A lone histidine sat among small residues and several arginines on a largely helical face of the target, an ArsR/SmtB family transcription factor from an unclassified Streptomyces.

Target sequence: MKVQVASVGAAEVDRAVAVLRAAADPTRYRLLCLLDGQELPVSALAGLLGAQVAAVSQHLARLRKLGLVRARREGTRVYYRTGPAGIRRLLEDAALLADACEEGGHDVDPASSGRYA

Starting minibinder: SSEPFKEFEKYLDEEERKKFRKFLRKLKKQFGGEKNTEYIMEQFGLQFSDFIDDISPEDPDRFEPATSDEDVEKLAEAFVEML

A model of the two together, with the target as the first chain:
Amino acid sequence: MKVQVASVGAAEVDRAVAVLRAAADPTRYRLLCLLDGQELPVSALAGLLGAQVAAVSQHLARLRKLGLVRARREGTRVYYRTGPAGIRRLLEDAALLADACEEGGHDVDPASSGRYA
Amino acid sequence: SSEPFKEFEKYLDEEERKKFRKFLRKLKKQFGGEKNTEYIMEQFGLQFSDFIDDISPEDPDRFEPATSDEDVEKLAEAFVEML
């Protein structure tokens, strides 16, 4: 039948990890948040972040290579937006997990950890 | 000054240094005469990302200690001064 599940699983893991690594930077995380539901040029993103256009541009290029943002040219300006619809959920779940880990404090709840141990 | 370039080059081997210097010369030729500094800085960031991908396609984080937001800003500022 198929050995494809193991192969596809490996490639699928690599792609998922690349997305997580791209989002694991504070500037890139904030860029993805700012681009949720809107298009903005680099200068606006830099102004909103209190950052400089060279660094923002480098981050946008990396996000674009992975398909996490898209660029649209309109005349001499380039506008960025998020690519896939699921980016918002990824960021929200990361924030929810961060809150959950903080509420659990420094001690592990045996009932909770038995669920995944 | 060329200090940010030298700092970044410490993370590169000899062949990568040649590629980086060629990258800088290409950009200098491309933006000679350009007066919009913000546009130059934006383009530097975009093309520097492409450069990193070219020399380290399987590990874009290889240079992370030398490609922080501050480091990229210093490189871009040094490039503008070189123009």

All structures and binding outcomes here were estimated by computation, and none was measured. Each step mutated the binder and compared it with the baseline, the best design so far.

## Step 1: E42D, G45N, D61R

Swapped into the starting design, E42D, G45N and D61R sharply impaired predicted binding. No reliable complex emerged. In helix 3, binder E42 had rested against target V42 and V53, while G45 lay near target A54, S57 and Q58. D61R replaced a salt-bridge partner of target R62 with a potentially repulsive charge.

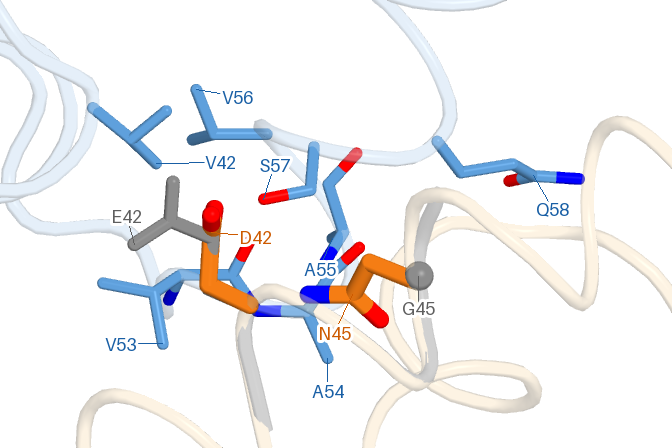
E42D and G45N overlaid on the earlier pose near target V42, V53 and S57, with old side chains gray, new ones orange and target residues blue. Here and below, any dashes link polar atoms that lie close in one sampled model; the description keeps to bonds found in a majority of the models.

## Step 2: E42D, G45S, E73L

Modeling suggested that, upon E42D, G45S and E73L, the binder lost much of its affinity. Its placement became uncertain. Aspartate may have been too short to reach the target valines, serine added bulk at a close approach, and leucine removed a polar neighbor of target Q52.

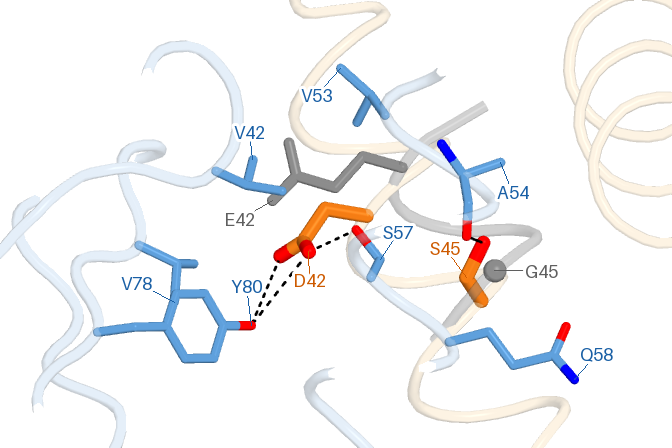
E42D and G45S near target V42, V53, A54 and S57.

## Step 3: E38W, G45S, L46Q, E73T

E38W, G45S, L46Q and E73T left a weaker predicted binder. Binder W38 touched target S43 and V53, S45 hydrogen-bonded to the target A54 backbone, and Q46 bonded to target S57, R64 and Y80. However, the bonds from binder E42 to target S57 and binder D69 to target T27 disappeared. New hydrogen bonds did not guarantee improvement.

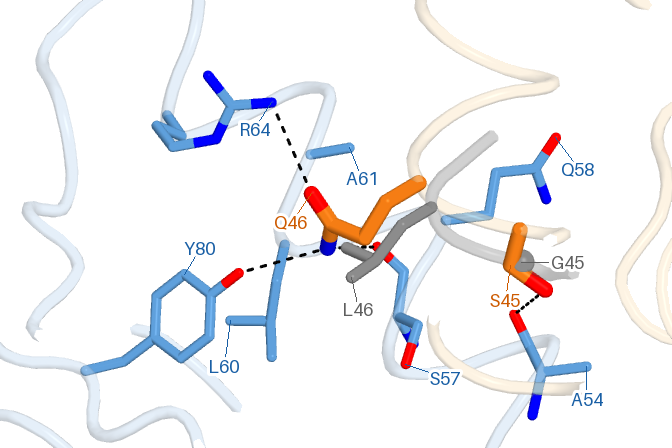
L46Q and G45S with target A54, S57, R64 and Y80.

## Step 4: E38I, F48M, D61P, E73Q

E38I, F48M, D61P and E73Q together were a heavy loser for predicted binding. The binder could not be placed reliably. Proline removed binder D61's salt bridge to target R62 and may have constrained the loop, although changes beside target V53, Q58 and Q52 could also have contributed.

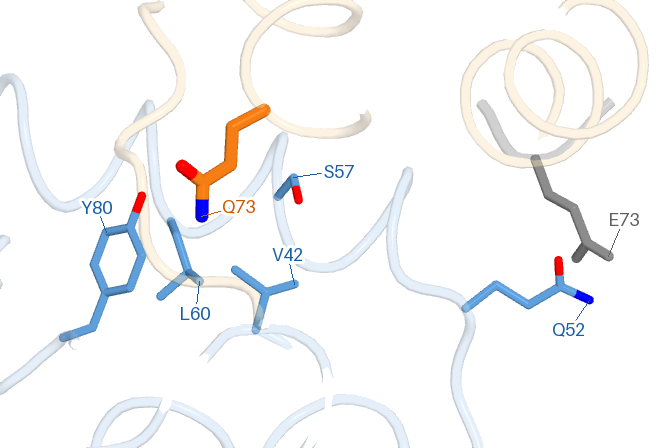
E73Q overlaid on the earlier pose, with target Q52 and S57.

## Step 5: S49W, P57E, D69P

S49W, P57E and D69P in the binder greatly weakened predicted binding. No dependable pose remained. Tryptophan may have crowded target Q58, which binder S49 had touched, and proline could not reproduce D69's side-chain hydrogen bonding near target T27 and H59. Binder P57 had made no lasting contact.

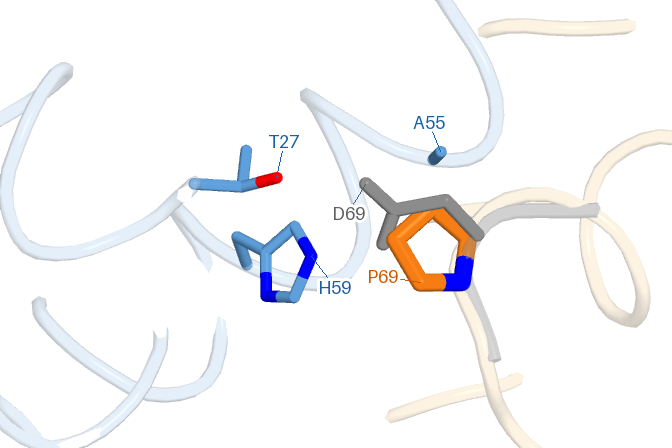
D69P overlaid on the earlier pose beside target T27, A55 and H59.

## Step 6: N36D, L46A, E70K

Predicted binding by the N36D, L46A and E70K variant surpassed that of the baseline, and all three mutations were carried forward. Binder L46 had leaned on target S57, whereas A46 made a backbone hydrogen bond to it, perhaps through a closer fit. Binder M41 shifted from target A54 to Q52. Positions 36 and 70 made no stable contact, but indirect contributions remained possible.

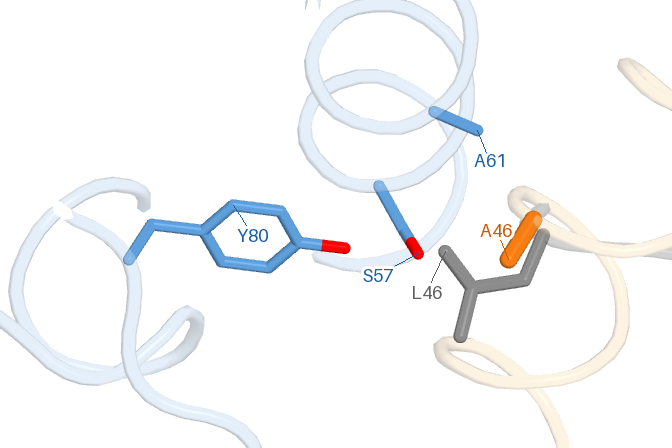
L46A beside target S57, A61 and Y80.

## Step 7: A46K, E73Q, E77R

Introduced into the new baseline, A46K, E73Q and E77R severely impaired predicted binding. Binder K46 kept the bond to target S57 but brought positive charge near target R64, a likely penalty. Binder Q73 gained a hydrogen bond to target Q52, while M41 and position 77 lost touch with that residue.

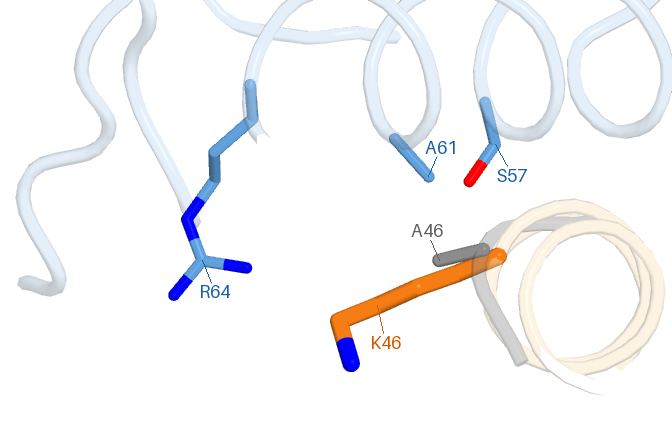
A46K near target S57, A61 and R64.

## Step 8: Y39T, A46Y, D50S, E73I

Modeling suggested that, upon Y39T, A46Y, D50S and E73I, the binder roughly retained its affinity. Binder Y46 lay against target A61 and hydrogen-bonded to R64, and binder I73 touched target Q52 and A55. These gains may have offset losing Y39's contact with target T76 and D50's salt bridge to target K65. The baseline stayed.

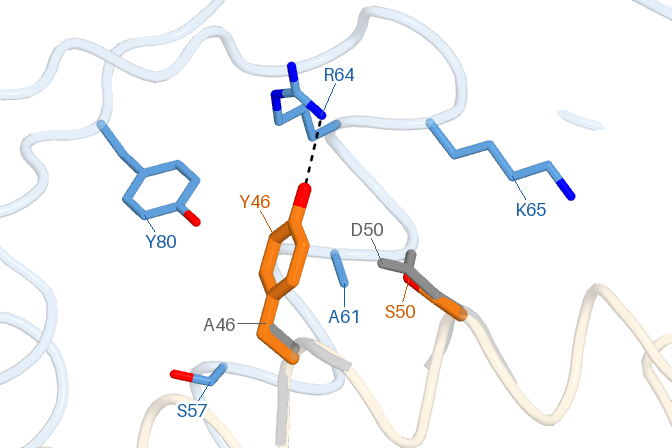
A46Y and D50S with target A61, R64 and K65.

## Step 9: E42D, Q43L, E73R, E77R

E42D, Q43L, E73R and E77R made the binder weaker in prediction. It adopted a different pose. Binder D42 left the valines to bond with target S43 and R77, L43 touched target T76, and neither new arginine engaged the target steadily. The shift again suggested that aspartate could not stand in for E42.

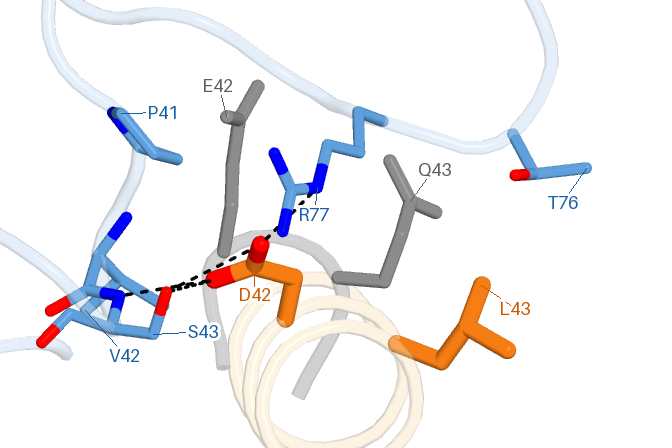
E42D and Q43L near target S43, T76 and R77, with the old binder overlaid on the new pose.

## Step 10: E38K, S49H, D69Q

E38K, S49H and D69Q proved very costly to predicted binding. The complex could not be modeled with confidence. Binder S49 had touched target Q58 and hydrogen-bonded to K65, where a ring may not have fitted. E38's contact with target V53 and D69's bonds to target T27 and H59 were also at stake.

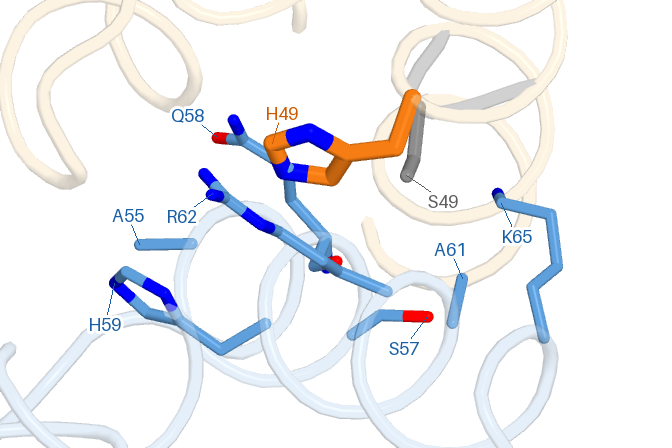
S49H overlaid on the earlier pose near target Q58 and K65.

## Step 11: E38R, Y39L, M41L, A76P

E38R, Y39L, M41L and A76P strengthened predicted binding, and this variant became the baseline. Binder L41 moved onto target V53 and P76 settled against target A54, both suitable nonpolar pairings. Elsewhere, binder F48 met target Q58, D59 formed a salt bridge with target R21, and P60 rested against that arginine.

These gains apparently outweighed binder R38's proximity to the like-charged target R77, L39's fainter contact with target T76, and the loss of D69's bond to target T27. No mutation could be credited alone.

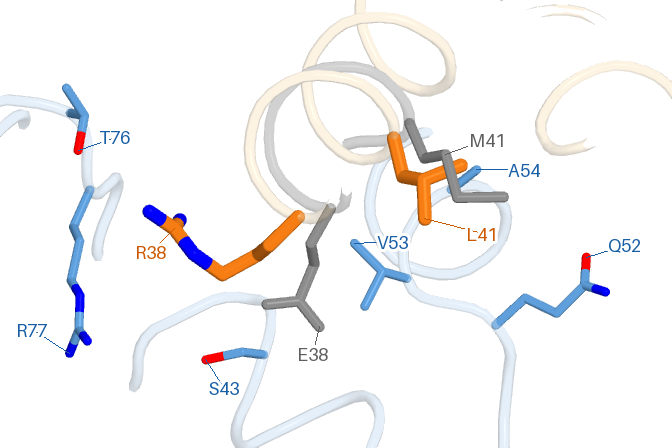
E38R and M41L with target V53, A54 and R77.

## Step 12: L39Q, A46Y, E64V, E77Q

Predicted binding by the L39Q, A46Y, E64V and E77Q variant fell far below the baseline. No trustworthy pose was found. A46Y had been tolerated in step 8, albeit in another background, and binder positions 39 and 77 made little or no contact. Suspicion therefore fell on losing binder E64's salt bridges to target R28 and R62.

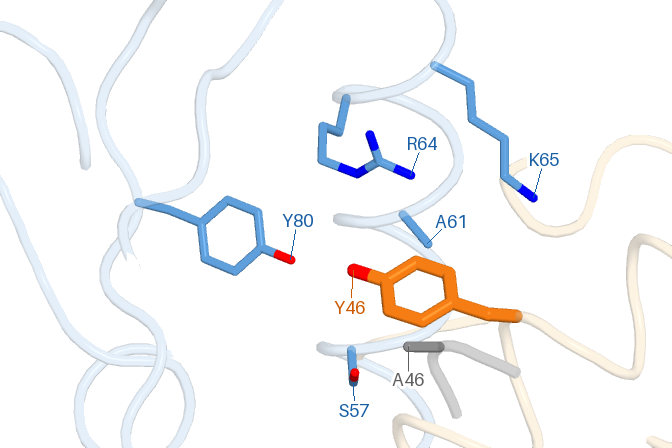
A46Y overlaid on the earlier pose near target S57, A61 and R64.

## Step 13: G45L, S49D, D53L, D61W

Added to the baseline, G45L, S49D, D53L and D61W drastically reduced predicted binding. The pose was unresolved. Hydrophobic residues could not replace the salt bridges from binder D53 to target K65 and binder D61 to target R21 and R62. Leucine also added bulk at 45, and S49D altered another partner of target K65.

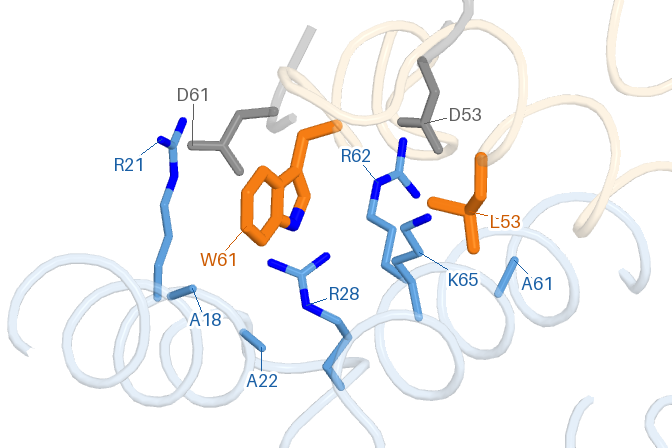
D61W and D53L with target R21, R62 and K65.

## Step 14: G45T, D50P, A66F, E77F

Modeling suggested that, upon G45T, D50P, A66F and E77F, affinity dropped steeply. No convincing complex formed. Threonine may have crowded the target helix, while proline removed a salt bridge to target K65 and risked distorting binder helix 3. The phenylalanines replaced residues with little or no target contact.

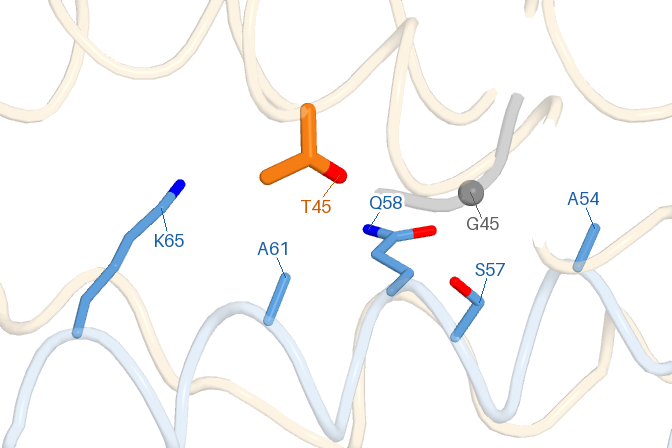
G45T overlaid on the earlier pose beside target A54, S57 and Q58.

## Step 15: E42K, P65Y, A66F, E77D

E42K, P65Y, A66F and E77D left a far weaker predicted binder. Its position was uncertain. Binder P65 had nestled against target A55, Q58 and H59, where adjacent aromatic residues may have been too large. E42K also reversed a charge on a broadly positive target face.

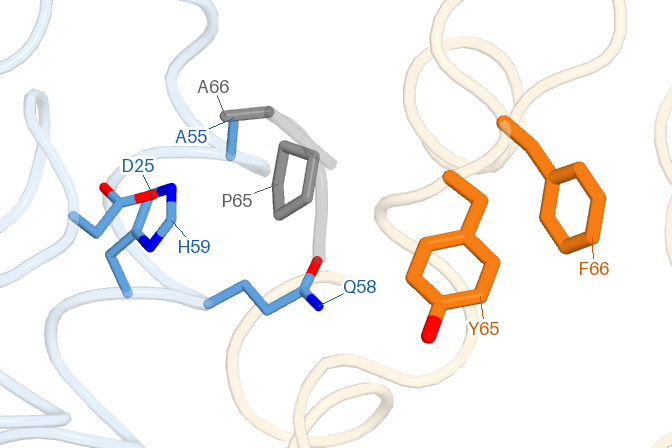
P65Y and A66F overlaid on the earlier pose near target D25, A55, Q58 and H59.

## Step 16: D53E, D59G, P60A, P65F

D53E, D59G, P60A and P65F were collectively a major loser for predicted binding. No reliable pose survived. D53E preserved the charge facing target K65, but D59G removed a salt bridge to target R21. Replacing both prolines may have loosened the binder loop that covered target R21, H59 and R62.

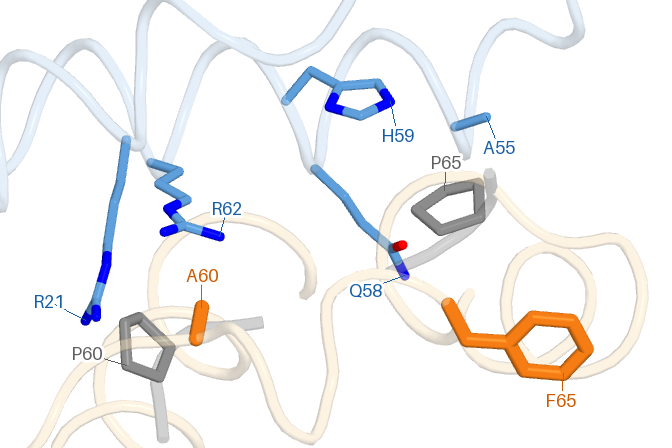
P60A and P65F with target R21, Q58, H59 and R62.

## Step 17: L39M, D59W, E73G

L39M, D59W and E73G weakened predicted binding substantially. The binder again lacked a dependable placement. Binder L39 and E73 had only grazed the target, making the loss of D59's salt bridge to target R21 a plausible cause, although glycine could also have destabilized helix 4.

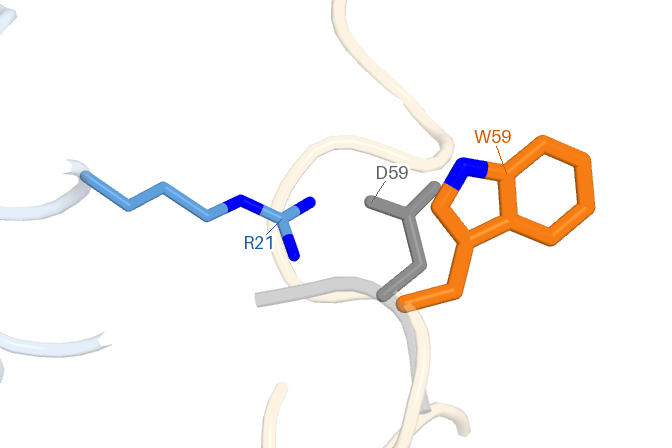
D59W overlaid on the earlier pose beside target R21.

## What the target favored

The best design came from step 11. It carried N36D, E38R, Y39L, M41L, L46A, E70K and A76P, with a confidently modeled interface and better predicted binding than the start.

Final sequence: SSEPFKEFEKYLDEEERKKFRKFLRKLKKQFGGEKDTRLILEQFGAQFSDFIDDISPEDPDRFEPATSDKDVEKLPEAFVEML

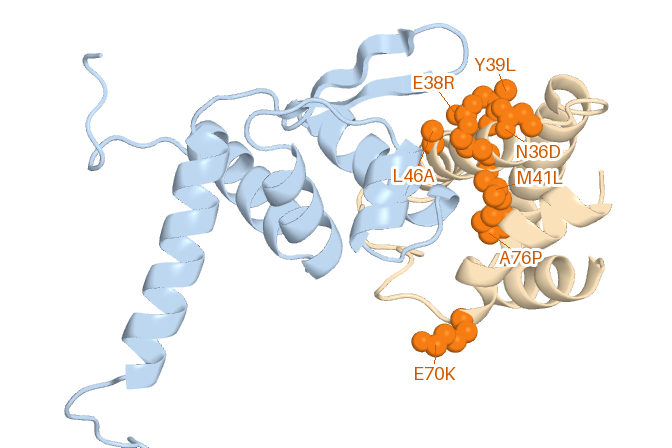
The final complex, with the target pale blue, the binder pale orange and side chains differing from the start as orange spheres.

The predictions favored acidic binder residues facing the target's positive charges: D59, D61 and E64 for R21, R28 and R62, and D50 and D53 for K65. They also favored nonpolar contacts from binder L41 and P76 to target V53 and A54, F48 against target Q58, and loop prolines at 60 and 65. Along helix 3, the preferred pattern was a full-length glutamate at 42, glycine at 45, serine at 49 and alanine at 46, where tyrosine was once tolerated.

Because mutations came in groups, these preferences remained inferences. The predictions argued against adding bulk at binder positions 45, 49 and 65, placing positive charge near target R64, and stripping the loop of its acids or prolines.